Q: The target is a cupin domain from Actinomycetes.

Target sequence: MSAEHSHHIENPNSTTPPPQIEMIGSVPNARQIPDGAEAMTLLVTLPPGCEGAPPHRHSGPAYGYVIKGSMVFELEGEPARVLKAGETFWEPGGDVIHYQDGNALTDAESQFVVTMFCAPGQPMLIPVSAEELEERKDRRAPRA

Starting minibinder sequence: MTLLERIEEYLKGNPELGYNLLPDLMKGKGVTDEDIKEIEENIDKYDEVEKAWIRFIIRLLKQR

A: All structures and binding effects discussed here are computed predictions, not measurements.

Q: What does Y10D/L11F/D47K/F56D do to the binder? Y10 touches target P123 and P127 and hydrogen-bonds to the target's L125 backbone. L11 meets target P127, D47 grazes target A130, and F56 covers target G52, A53, P54 and L125.

A: It is predicted to weaken binding greatly, and no reliable bound arrangement emerges. Putting two aspartates where aromatic rings cover a largely nonpolar surface is probably costly, though no single replacement can be blamed.

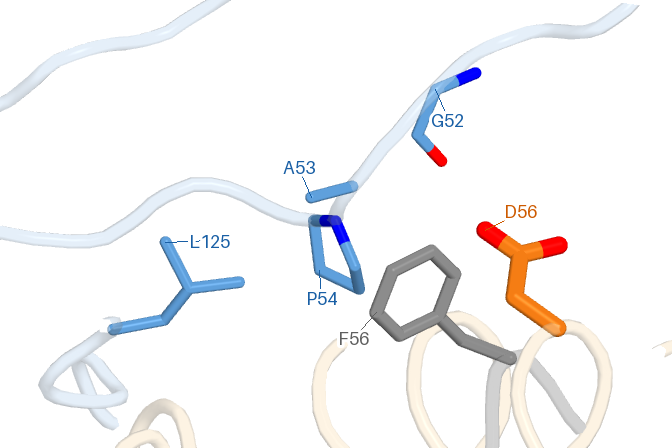
F56D overlaid on the earlier pose near target G52, A53, P54 and L125, with the old side chain gray, the new one orange and target residues blue. Only one of the repeated predictions is pictured each time, with dashes for its possible hydrogen bonds; the text counts only contacts that most of the models share.

Q: How about L22P/D47T/V49A/A52I? Besides D47's glancing contact, L22 rests on target L125, V49 on target A130 and L133, and A52 on target P54.

A: This mutant is predicted to destabilize the complex severely. P22 meets target M124 instead, T47 has no lasting contact, A49 keeps only target A130, and I52 stays on target P54. Proline lacks a backbone amide hydrogen and may distort the binder's helix 2.

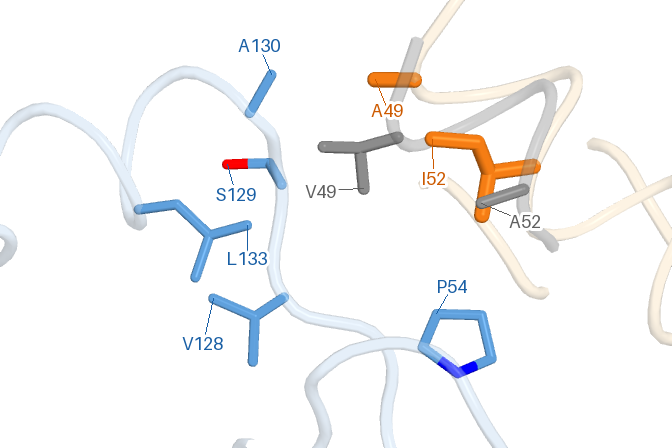
V49A and A52I beside target P54, A130 and L133.

Q: And P23I/M26Y/A52Y/F56S? P23 lies against target M124, which M26 only brushes, while A52 and F56 in helix 4 share target P54.

A: Binding is predicted to weaken sharply, with no dependable placement of the binder. Serine cannot cover the surface that phenylalanine does, which is one plausible cause among the four replacements.

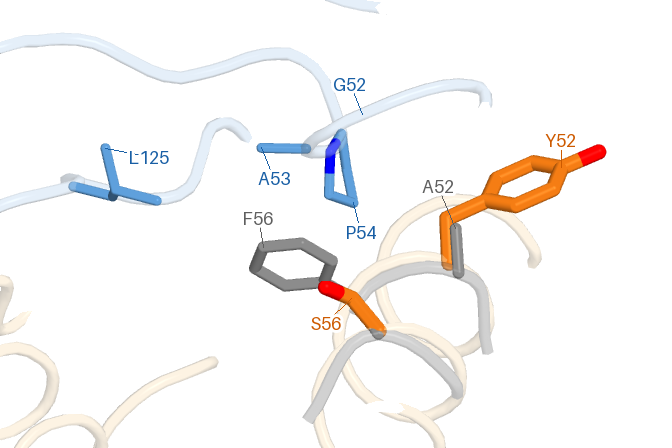
A52Y and F56S overlaid on the earlier pose near target G52, A53, P54 and L125.

Q: What happens with L11Y/Y19F/L22P/A52L? Y19 lies along target G121, Q122 and P123, while L11, L22 and A52 touch target P127, L125 and P54, respectively.

A: It is predicted to weaken binding. The binder shifts: Y11 and P22 make no steady contact, F19 grazes target P127, and L52 remains on target P54. Binder L17 and N20 reach target P123, but Y10 loses its hydrogen bond. A proline within helix 2 is again a suspect.

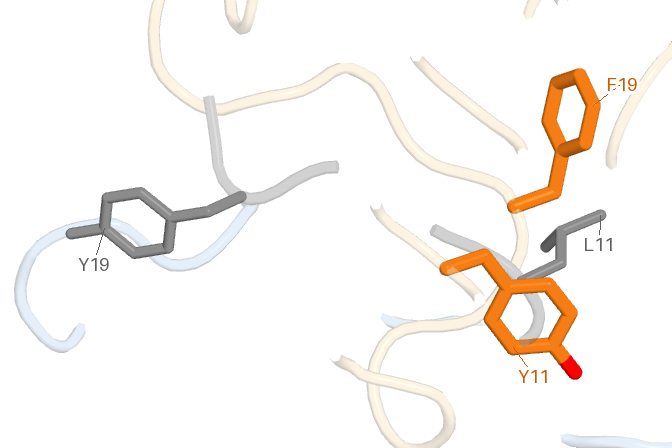
Y19F and L11Y, with the old binder overlaid on the new pose.

Q: What about Y10F/L11E/A52L/W53Y? Alongside the contacts of Y10, L11 and A52, this involves W53, which spans target P54, H56, L125 and P127.

A: The combination is predicted to destabilize the complex greatly, leaving no trustworthy pose. Removing Y10's hydroxyl, shrinking W53 and placing a charge by target P127 could all contribute.

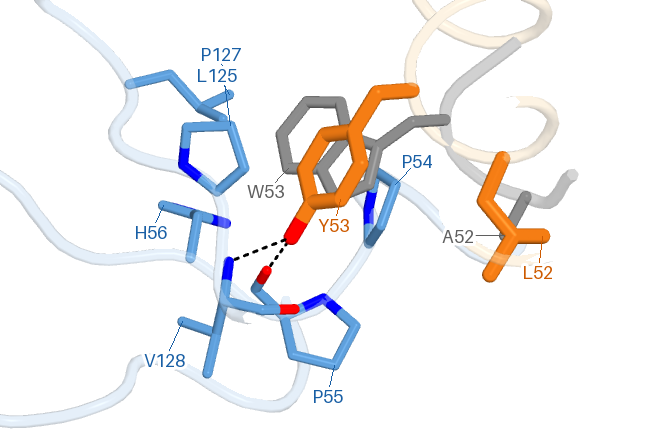
W53Y and A52L near target P54, H56, L125 and P127.

Q: What does F56W do alone, where phenylalanine covers target G52, A53, P54 and L125?

A: Predicted binding is essentially unchanged, so the starting design remains the running best. W56 keeps all those contacts except target G52. The patch seems to accept a larger aromatic ring without rewarding it.

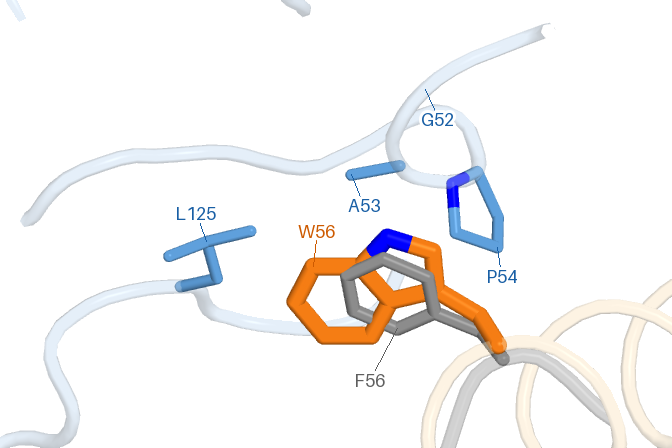
F56W beside target G52, A53, P54 and L125.

Q: How does P23K/M26F fare? P23 touches target M124, and M26 barely reaches it.

A: The pair is predicted to strengthen binding, and this mutant becomes the running best. K23 forms a salt bridge with target E38 and lies against target M40 and M124, while F26 meets target L42 and M124. Binder Y19 also gains a hydrogen bond to target E38, and L22 adds target P123 and M124. Helix 2 probably benefits from reaching the target's strand residues with both charge and nonpolar surface, though the two replacements' shares are unknown.

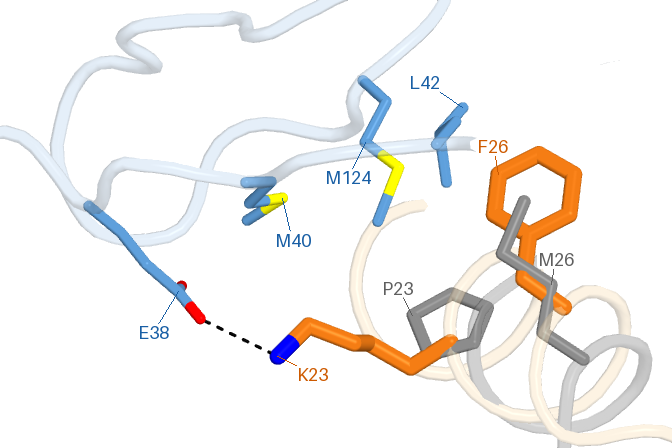
P23K and M26F with target E38, M40, L42 and M124.

Q: On that background, what about Y10V/P15W/L22M/A52Y? Y10 hydrogen-bonds to target L125, P15 skims target G121 to P123, L22 touches target P123 to L125, and A52 meets target P54.

A: This is predicted to destabilize the complex. W15 spreads over target Q122, P123, I126 and P127, and Y52 hydrogen-bonds to the backbone of target G52 and A53. However, V10 keeps only target P127, and M22 loses target M124. The added contacts may not make up for losing the tyrosine at position 10.

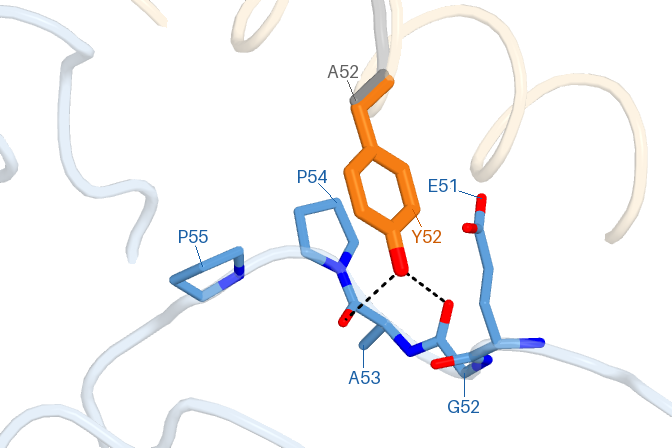
A52Y beside target G52, A53 and P54.

Q: And D47S/F56Y, with D47 grazing target A130 and F56 on the patch around target P54?

A: Binding is predicted to weaken. S47 has no steady contact, and Y56 touches the same residues as phenylalanine. The contacts offer little explanation, although partly burying a hydroxyl without a partner could carry a cost.

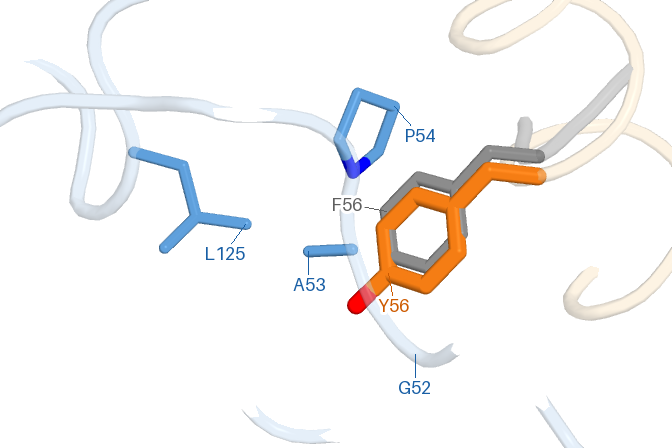
F56Y with target G52, A53, P54 and L125.

Q: What comes of V49F/W53Y? V49 touches target A130 and L133, and W53 spans target P54, H56, L125 and P127.

A: The mutant is predicted to weaken binding substantially. F49 lies along target V128 to A130. Y53 hydrogen-bonds to the backbone of target P55 and V128 but loses target H56 and L125. Tryptophan's broad ring may matter more than those new bonds, though bulk at position 49 could also hurt.

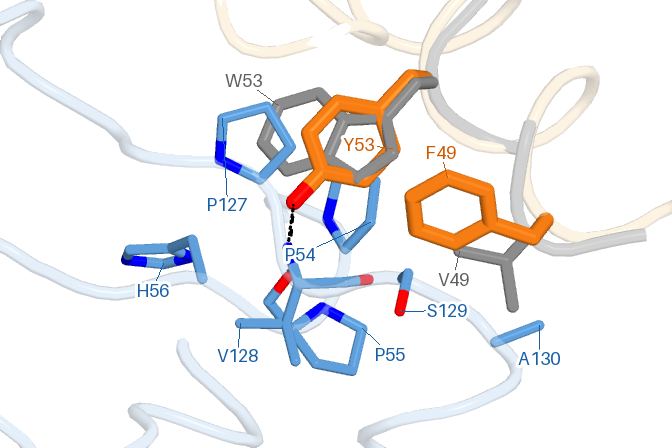
W53Y and V49F near target P54, P55, H56 and P127 to A130.

Q: How about P15G/Y19H/K23Y/D47S? P15 and D47 only brush the target, while Y19 and K23 both bond with target E38.

A: Predicted stability stays about level, and the running best stands. H19 touches target Q122 and Y23 target M40, with neither bonding to target E38, and S47 has no steady contact. Binder E16 gains a backbone-to-backbone hydrogen bond with target G121, so gains and losses may cancel.

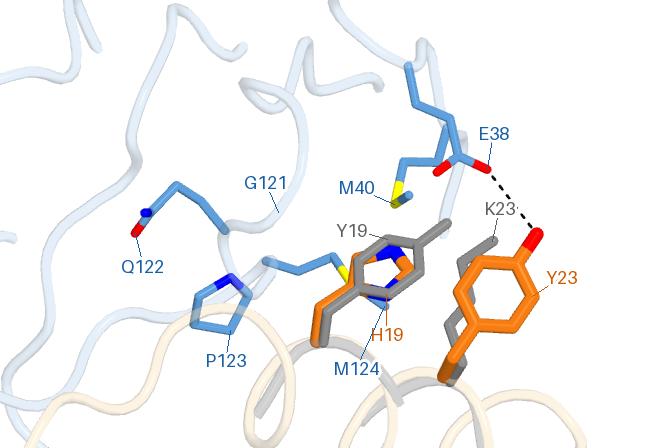
Y19H and K23Y near target E38, M40, Q122 and M124.

Q: What does Y10F/F26M/G28D/V49A do? Y10 bonds to the target's L125 backbone, F26 meets target L42 and M124, and V49 touches target A130 and L133. G28, in a loop, has no lasting contact.

A: It is predicted to weaken binding. F10 rests on target L125 and P127 without the hydrogen bond, M26 keeps only target L42, A49 keeps only target A130, and D28 stays out of the interface. Losing the hydroxyl at position 10 and the ring at position 26 may account for the decline.

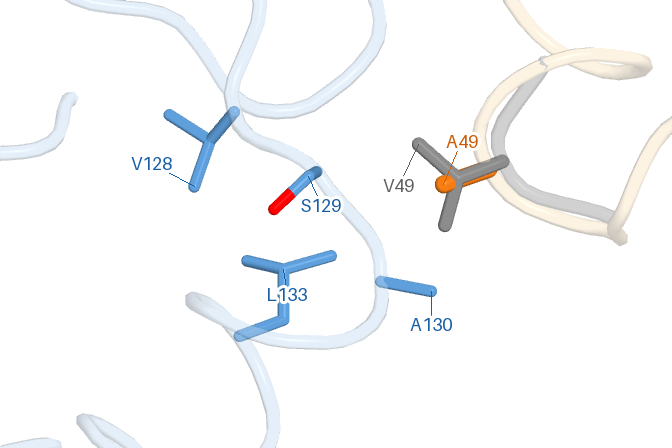
V49A near target V128, S129, A130 and L133.

Q: What about Y10L/L22Y/D47E/A52L? Y10 and L22 both engage target P123 and L125, D47 grazes target A130, and A52 touches target P54.

A: It is predicted to destabilize the complex strongly. L10 keeps its packing but lacks the hydrogen bond to the backbone of target L125, with which Y22 now bonds. E47 and L52 keep their predecessors' contacts. So little contact is lost that the cause is unclear, but crowding at positions 22 or 52 is possible.

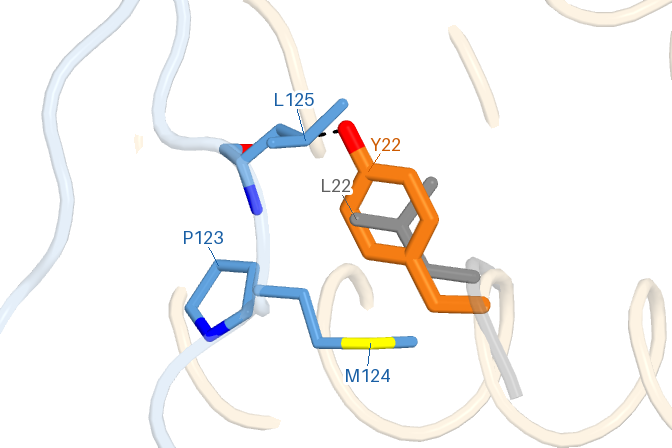
L22Y beside target P123, M124 and L125.

Q: And P15G alone? This helix 2 proline skims target G121, Q122 and P123.

A: The replacement is predicted to stabilize the complex, and it joins the running best. G15 still only skims that loop, but neighboring E16 again forms the backbone hydrogen bond with target G121. Y19 trades target G121 for M124, and K23 leaves target M40. Glycine's flexibility probably lets the backbone settle into a bonding position.

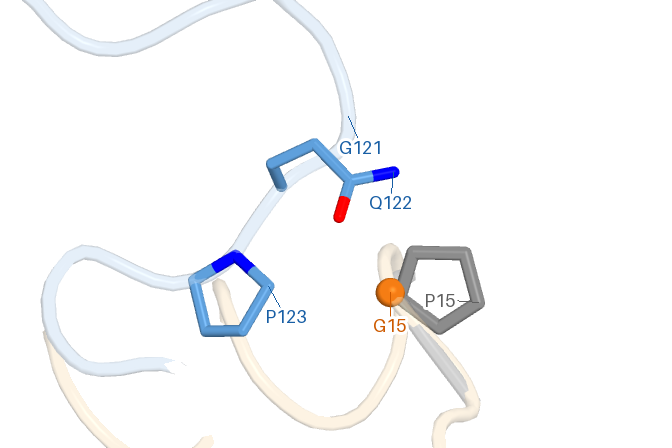
P15G beside target G121, Q122 and P123.

Q: How does Y10W/G15N/D47L/W53V fare? Y10 and W53 both engage target L125 and P127, while G15 and D47 make only glancing contacts.

A: Binding is predicted to weaken drastically, and the binder has no credible placement. Valine is probably too small to replace W53, and tryptophan at position 10 lacks tyrosine's hydroxyl, but the effects cannot be separated.

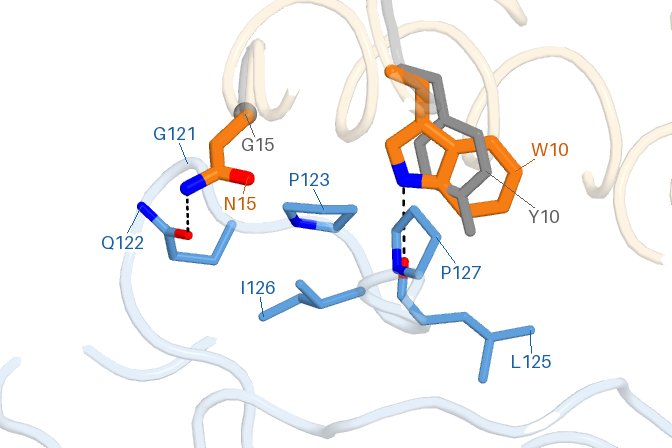
Y10W and G15N near target G121 to P123 and L125 to P127.

Q: What happens with N20K/V49A/L60V/L61A? V49 touches target A130 and L133, and the other three have no lasting target contact.

A: This mutant is predicted to strengthen binding and becomes the running best. A49 keeps only target A130, while K20, V60 and A61 remain outside the interface. The contacts do not explain the gain. V49A also appears in two mutants that fare worse, so it cannot take the credit alone.

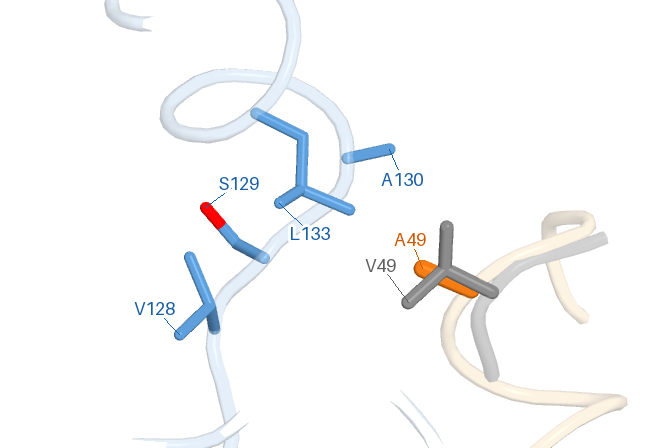
V49A beside target V128, S129, A130 and L133.

Q: What about L11V/Y19L? L11 rests on target P127, while Y19 hydrogen-bonds to target E38 and touches target M40, Q122 and M124.

A: Predicted binding is about the same, and neither replacement is kept. V11 just reaches target P127, L19 lies along target G121 to P123, and K23 regains target M40. Y19's hydrogen bond appears dispensable, perhaps because other packing compensates.

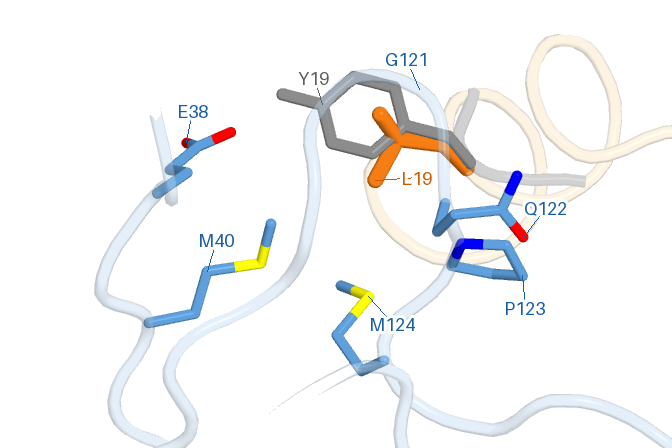
Y19L near target E38, M40 and G121 to M124.

Q: And L11P/K23R, with L11 on target P127 and K23 in a salt bridge with target E38?

A: The pair is predicted to destabilize the complex severely, with no reliable pose. Arginine preserves the positive charge, so a proline disrupting helix 1 is the likelier cause, though neither replacement is tested alone.

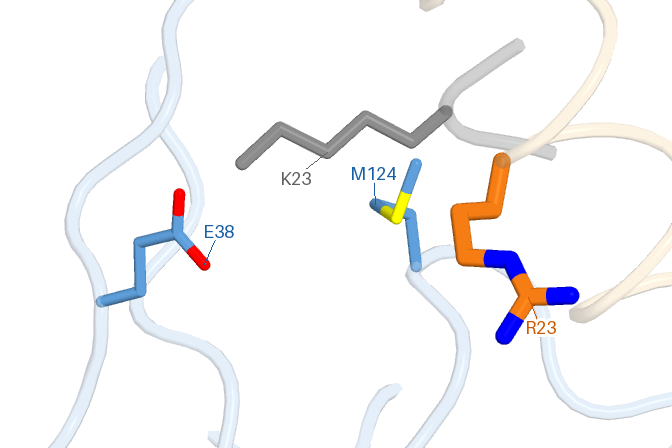
K23R overlaid on the earlier pose near target E38 and M124.

Q: What does L22R do, where leucine lies against target M124 and L125?

A: It is predicted to weaken binding greatly. R22 forms a salt bridge with target E38 and touches target M40 and M124, but leaves target L125. Y19 also loses target M124, and F26 loses target L42. The new charge pair apparently cannot repay the disturbed nonpolar packing.

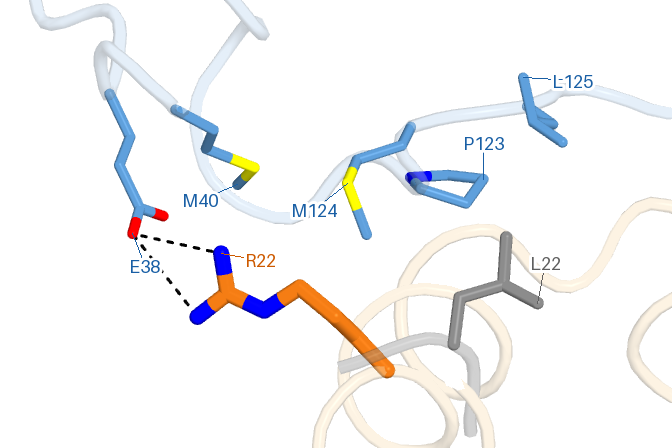
L22R near target E38, M40, M124 and L125.

Q: Which design is best overall?

A: The one carrying P15G/N20K/P23K/M26F/V49A/L60V/L61A. It is predicted to bind far more strongly than the starting design, and its interface is modelled with confidence.

Final sequence: MTLLERIEEYLKGNGELGYKLLKDLFKGKGVTDEDIKEIEENIDKYDEAEKAWIRFIIRVAKQR

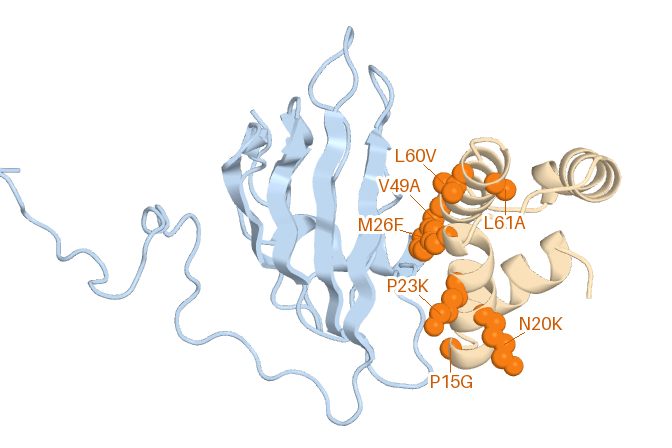
The final complex, with the target pale blue, the binder pale orange and side chains that differ from the start as orange spheres.

Q: What does this target want from a binder?

A: The predictions favor nonpolar coverage of the target's loops around P54 and from P123 to P127. On the binder, that means Y10 with its hydrogen bond to the target's L125 backbone, leucine at 22, tryptophan at 53, and phenylalanine or tryptophan at 56. They also favor K23 together with F26, reaching target E38, L42 and M124, and glycine at 15, which seems to let E16 bond with target G121. Valine at 11 with leucine at 19 is tolerated, and alanine suffices at 49.

The predictions disfavor proline at 11 or 22, arginine at 22, smaller residues at 53 and polar ones at 56. Every mutant that replaces Y10 or enlarges A52 also fares worse. Most of these warnings come from combined replacements, but together they suggest that new polar bonds rarely make up for disturbing the nonpolar center of the interface.